# Fitting an antibody to the helical face of ClpS

A helical surface that mixes acidic, hydroxyl and aromatic side chains poses a double problem: a binder has to cover its greasy patches while supplying hydrogen-bond partners for the polar groups it buries. Here that surface belongs to the ATP-dependent Clp protease adapter protein ClpS from Nostocales, and the binder is an antibody Fv.

Target sequence: MSVETIEKRSTTRKLAPQYRVLLHNDDYNSMEYVVQVLMTTVPSITQPQAISIMMEAHTNGLALVITCAQEHAEFYCETLKSHGLSSTIEPDE

Starting design: VH: EVQLVQSGAEVKKPGESLKISCKGSGYTFTDNLIHWVRQAPGQRLEWMGSIGTLSGFTAYNQKFKDRFVFSLDTSVSTAYLQISSLKAEDTAVYYCARLTPRGLDYWGQGTTVTVSS VL: DIQMTQSPSSVSASVGDRVTITCSASQGEYILLNWYQQKPGKAPKLLIYHASNLQSGVPSRFSGSGSGTDFTLTISSLQPEDFATYYCQYNAGDESTFGGGTKLEIK

Here is the predicted structure of the unmutated complex.
């Protein structure tokens, strides 16, 4: 067993499985509203980050909002959808 | 027609427990978060927390992290608020409401809880 | 946590008067602010969403304005049925705060 393997085992008990929260393109909601929802749903997101996420989703069809534990990812995704935005989650590989 | 129908009024003694139900109809229950809001007699509206009706994940106002538990039975489109170890200060009307893009657009009729010796 | 300070706490006015209610957030930008009306013994009813948009079925005498941390609800010509308590609300799904309320009494 390598030192790297031992350290991975030691730290995995402190890390829940990680999931990516994704924002999909949305042609129905205003840019301002999308930014408002992102910033209020995920408190750690700054205004420049929210604008960047919104623009990436608009341009490329998909943007990463945040990576976090599964239960939080599901709740953020559900909250975004409750505000009328299009969102999914996926495992962080 | 969207409705949230809550269980009836409760009169309880300190130390007892109760469970309030909130049944949603007229929409897909798992599409929207449910929020719980308390209002003591003559007092302001007070946000207690929310529950994701699909995920089951909860967010509690720190004031309500003890003795208050949100839960679901999605097979009957129902959210629950359980209050344990009731105190006189738990006397209030308890509301459920659903979150939509427009905010809390539909509210239950409220469940009046009276806790007295 | 964001605190919502609402004023006045009560107001007494006559039918036909213009009434203004204010709500200030303690901090933040991009506040999603809503206004609710609550009549005695009834559940709250959504009036205004996202600071300035009227909910369906709300009379046009109600209007909302504001941005940043300062918001206003205005009733342009008070009617007898407007007797109620009005609440502002910040809502983020995982955090919410109501203002202290404004009780509107009609003389």

Nothing here is measured, as all structures and outcomes come from computational prediction. Each variant is built from, and compared with, the best design so far. Numbering is sequential along each chain. Antibody residues are marked VH or VL, and unmarked residues belong to ClpS.

## CDR-H2 and the surrounding loops

What happens with the larger side chains of VH T53Y/VL A92W?

Prediction: This variant ranks worse. In the starting design, VH Thr53 in CDR-H2 has a backbone hydrogen bond with Glu78, and VL Ala92 in CDR-L3 rests against Thr40. The variant has no reliable pose, so crowding by either new ring is only an inference.

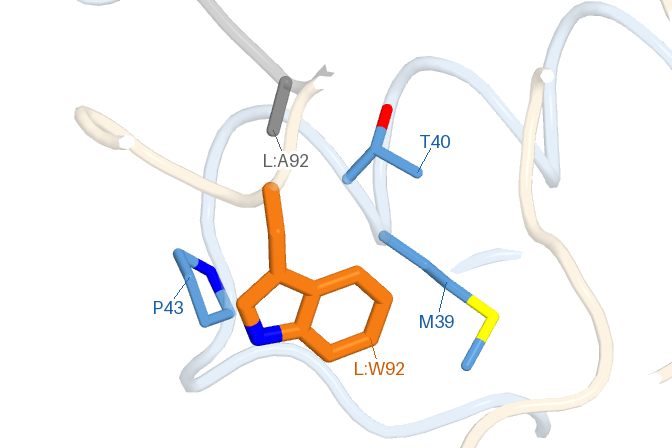
VL A92W is shown near Met39, Thr40 and Pro43, with the old side chain gray, the new one orange and target residues blue. Dashes in these pictures mark polar contacts in a single prediction; a bond that most other predictions lack is treated as absent in the text.

How does VH S55N/VL H50N fare?

Prediction: Predicted binding is greatly reduced. VH Ser55 normally touches Glu74 and hydrogen-bonds to Glu78, while VL His50 in CDR-L2 lies against Tyr33. The model cannot place the variant confidently. Asparagine may fit the acid less neatly than serine, or cover Tyr33 less well than a ring.

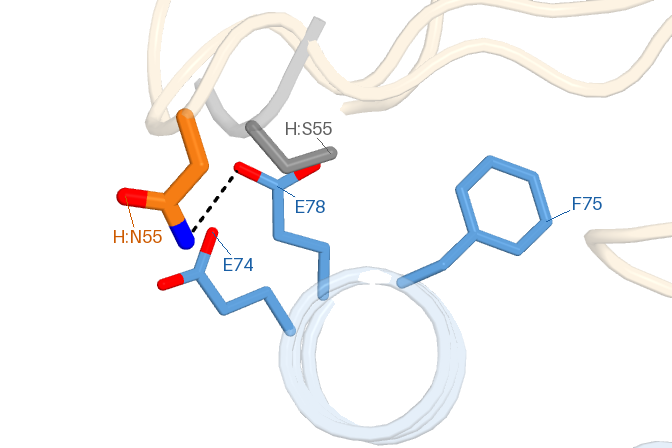
VH S55N appears with Glu74, Phe75 and Glu78.

What is the effect of VH F57L/L99Y?

Prediction: The pair ranks far worse. VH Phe57 covers Glu71, His72 and Phe75, and VH Leu99 in CDR-H3 meets Ser82 and His83. No dependable pose remains. Leucine may lack the reach needed at the first site, or tyrosine may overfill the second.

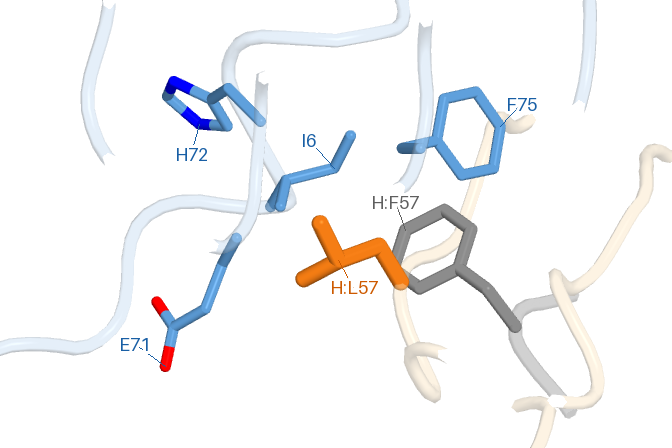
VH F57L is drawn with Glu71, His72 and Phe75.

What about VH F57R/VL Y30F?

Prediction: It underperforms in silico, and its pose is uncertain. VL Tyr30 in CDR-L1 originally contacts Val35, Gln36, Met39 and Gln47, and phenylalanine removes only its hydroxyl. VH Arg57 could in principle pair with Glu71, but its charge may be a poor neighbor for Phe75.

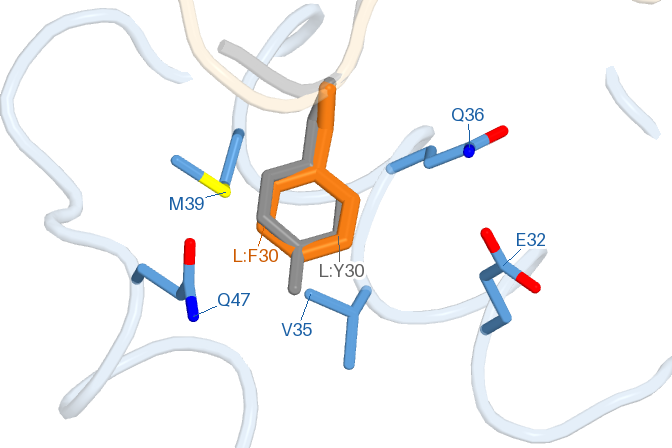
VL Y30F is shown beside Val35, Gln36, Met39 and Gln47.

How does VH F57L/L99T compare?

Prediction: These mutations are predicted to diminish binding sharply, leaving no trustworthy pose. Both shrink a side chain, potentially opening gaps over Phe75 and His83. F57L has now fared badly with a large and a small residue at VH 99, which casts suspicion on it without isolating it.

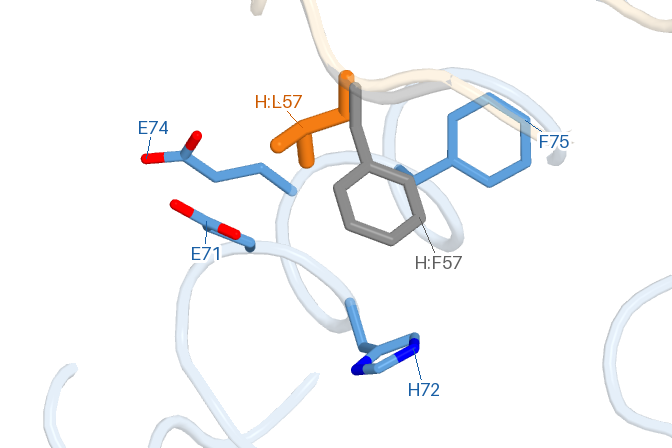
VH F57L is shown near Glu71, His72 and Phe75, with the variant overlaid on the earlier design's pose.

What does VH L54K/VL H50W do?

Prediction: It ranks much worse, with no well-defined pose. VH Leu54 has a backbone hydrogen bond with Glu78, so lysine might seem complementary, but Lys81 is also nearby and could repel it. Alternatively, tryptophan may be too bulky where VL His50 meets Tyr33.

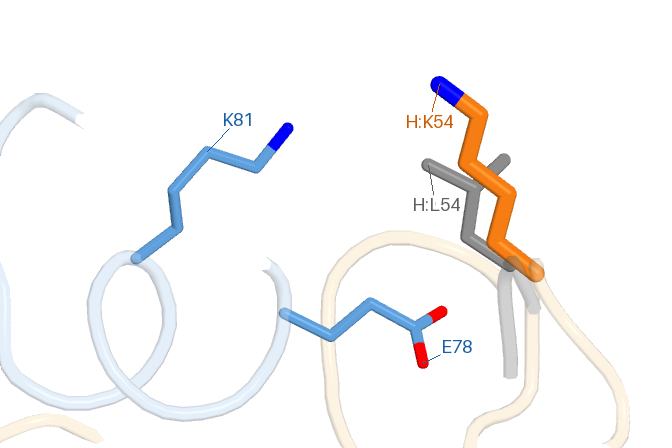
VH L54K appears with Glu78 and Lys81.

## The VH loops along the Glu78 helix, with CDR-L1

What follows from VH N32Y/L54S?

Prediction: Predicted binding is improved. VH Asn32 in CDR-H1 only grazes Ser82, whereas tyrosine packs against it. VH Ser54 keeps the backbone hydrogen bond with Glu78 and adds packing there, while VH Leu99 trades packing on Ser82 for a backbone hydrogen bond. A small polar residue plausibly suits the acid, though the credit is shared. Both mutations are carried forward.

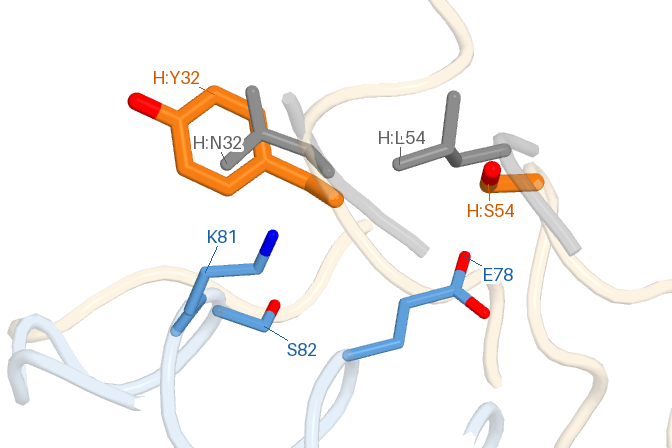
VH L54S/N32Y is shown with Glu78, Lys81 and Ser82.

How does the design respond to VH P101Y/VL L32N?

Prediction: The combination is predicted to be very harmful. Beforehand, VH Pro101 in CDR-H3 sits against His83 and Gly84 and has a backbone hydrogen bond with Tyr33, while VL Leu32 in CDR-L1 touches Tyr33 and Gln36. The new pose is unresolved. Losing proline may loosen the loop, and asparagine offers less nonpolar surface than leucine.

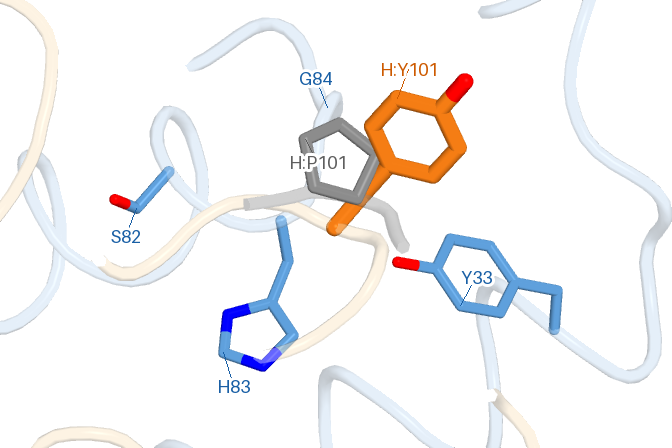
VH P101Y is drawn with Tyr33, Ser82, His83 and Gly84.

Where does VH T53L/S55R rank?

Prediction: It ranks far worse and cannot be positioned reliably. Both original residues are small, carry hydroxyls and hydrogen-bond with Glu78. Arginine complements the acid's charge, but this turn of CDR-H2 may lie too close to the helix to accommodate larger side chains.

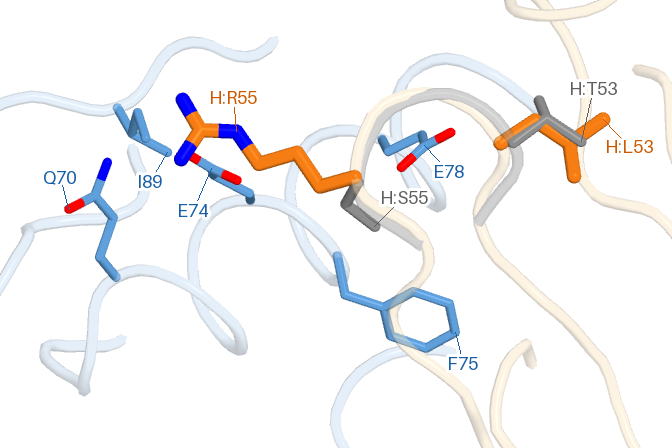
VH S55R/T53L is shown near Glu74, Phe75 and Glu78, with the variant overlaid on the earlier design's pose.

What comes of VH S50R/L99Y?

Prediction: The variant underperforms badly in silico, without a credible pose. VH Ser50 in CDR-H2 merely brushes Phe75, and VH Leu99 engages Ser82 and His83. Either larger replacement could crowd the interface. This second poor showing for L99Y suggests, without proving, that a ring fits badly there.

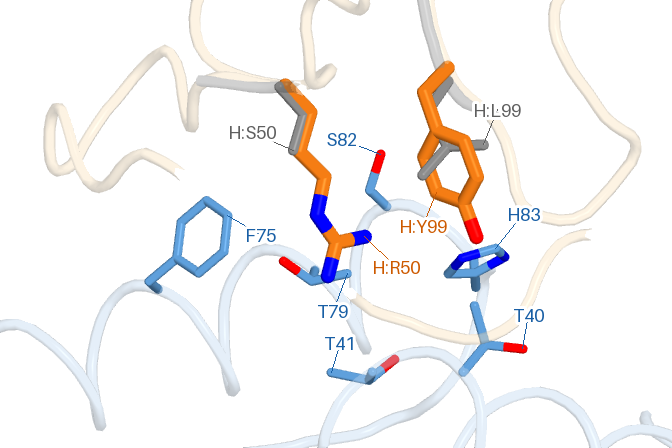
VH L99Y/S50R appears near Phe75, Thr79, Ser82 and His83, with the variant superimposed on the earlier design's pose.

What is expected of VH I51N/VL L32A?

Prediction: Predicted binding falls steeply, and no clear pose emerges. VH Ile51 hardly contacts Phe75, but it may support CDR-H2 from within, a role that polar asparagine would fill poorly. VL Ala32 may also be too short to reach Tyr33 as leucine does.

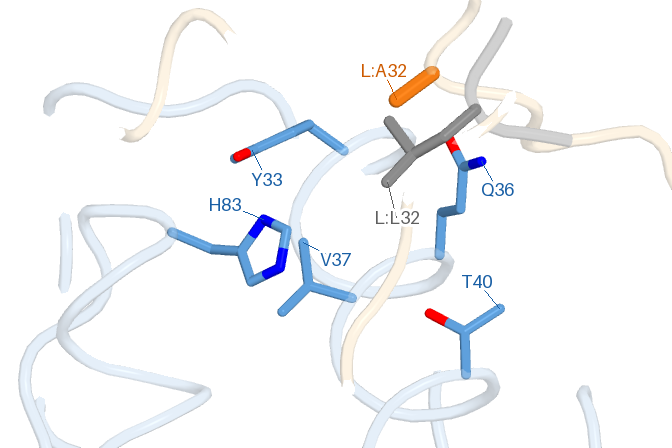
VL L32A is shown with Tyr33, Gln36, Val37 and Thr40.

How does VH T100I/VL Y30F perform?

Prediction: It ranks worse. VL Phe30 keeps tyrosine's contacts with Glu32, Val35, Gln36, Met39 and Gln47. In CDR-H3, VH Thr100 skims Ser82 and His83, while isoleucine skims only Ser82. VH Pro101 gains packing on Ser82, but VH Tyr32 loses it, and VH Leu33 and Leu99 lose their backbone hydrogen bonds to that serine. Those losses may explain the decline, although neither mutation can be singled out.

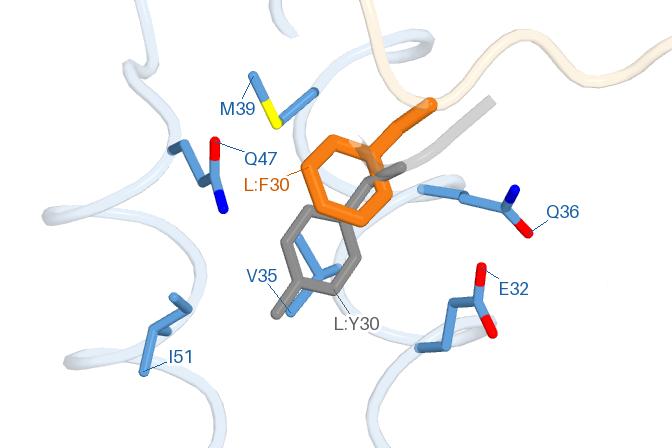
VL Y30F is drawn with Glu32, Val35, Gln36, Met39 and Gln47.

## The VL loops and the area around Phe75

What happens with VL L32N/D94L?

Prediction: This variant outperforms the best design so far in silico. VL Asp94 in CDR-L3 has no stable contact by this stage, whereas leucine packs against Thr41, Phe75 and Thr79 and makes a backbone-to-backbone hydrogen bond with Thr40. A nonpolar side chain probably suits that ring and the threonine methyls better than a carboxylate. VL Asn32 keeps Tyr33 but gives up Gln36.

Elsewhere, VH Ser55 gains contact with Phe75 as VH Leu33 and Ala59 lose it, and VH Leu99 and Pro101 replace VH Tyr32 against Ser82. Both mutations are kept. Because L32N is tolerated here, P101Y becomes the likelier cause of their earlier joint setback.

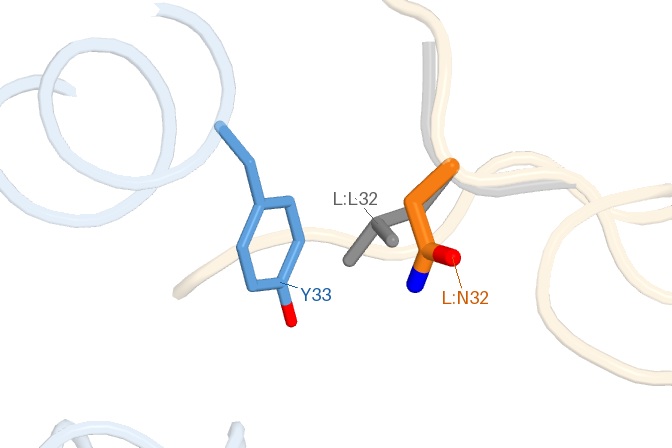
VL L32N is shown beside Tyr33, with the old binder overlaid on the new pose.

What is the effect of VH F57M/L99I?

Prediction: The pair is predicted to boost binding. VH Met57 retains phenylalanine's contacts with Glu71, His72 and Phe75, perhaps because it is long and flexible, unlike leucine, and uncharged, unlike arginine. VH Ile99 still meets His83 and exchanges leucine's packing on Ser82 for a backbone hydrogen bond, while VH Pro101 loses its Ser82 contact. These modest shifts do not fully explain the gain. Both mutations are retained.

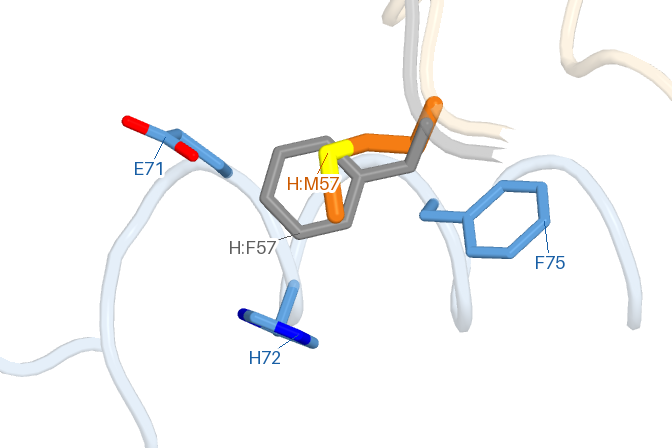
VH F57M appears with Glu71, His72 and Phe75.

How does VL Y30R/Y90R fare?

Prediction: Predicted binding is essentially unchanged. VL Tyr30 now touches only Gln36, and arginine keeps that contact while adding a backbone hydrogen bond there and packing against Glu32. In CDR-L3, VL Tyr90 packs against and hydrogen-bonds to Gln36, whereas arginine just grazes Thr40. The gains and losses may cancel, and neither mutation is adopted.

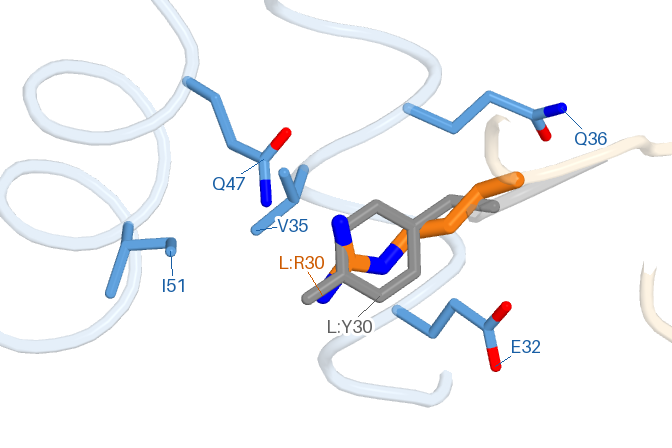
VL Y30R is shown with Glu32, Val35, Gln36 and Gln47.

## The whole interface

The overall best design carries VH N32Y/L54S/F57M/L99I and VL L32N/D94L. It ranks far better than the starting design, and its interface is predicted with confidence.

Final design: VH: EVQLVQSGAEVKKPGESLKISCKGSGYTFTDYLIHWVRQAPGQRLEWMGSIGTSSGMTAYNQKFKDRFVFSLDTSVSTAYLQISSLKAEDTAVYYCARITPRGLDYWGQGTTVTVSS VL: DIQMTQSPSSVSASVGDRVTITCSASQGEYINLNWYQQKPGKAPKLLIYHASNLQSGVPSRFSGSGSGTDFTLTISSLQPEDFATYYCQYNAGLESTFGGGTKLEIK

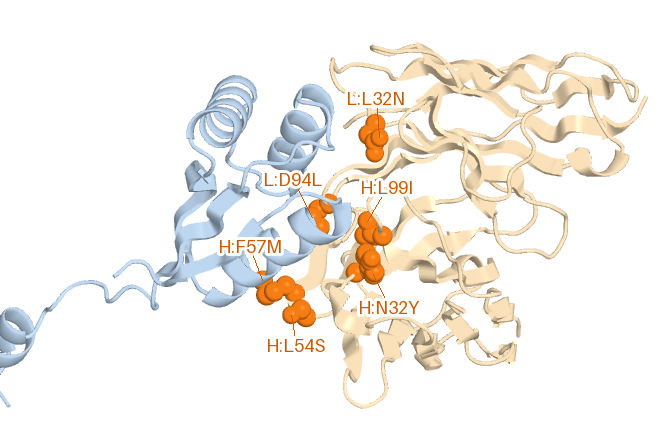
The whole final complex has ClpS in pale blue and the antibody in pale orange, with side chains that differ from the start as orange spheres.

Although every mutation was tried as part of a pair, the predictions favor a consistent pattern. Glu78 is best met by small hydroxyl-bearing residues at VH 53 to 55. Phe75 favors uncharged cover, from methionine at VH 57 and from leucine at VL 94, which also reaches Thr41 and Thr79. Around Ser82 and His83, the preferred arrangement has branched aliphatic residues at VH 33 and 99, with backbone hydrogen bonds to the serine, and proline at VH 101. On the neighboring helix, VL Asn32 and His50 meet Tyr33, VL Tyr30 and Tyr90 meet Gln36, and CDR-L3 holds Thr40 through backbone hydrogen bonds, with a small alanine at VL 92.

The predictions argue against bulky or positively charged replacements in CDR-H2, despite the nearby acids, and against large rings at VH 99, VH 101 or VL 92. They also favor keeping VL His50 and the hydrogen bonds to Ser82 intact.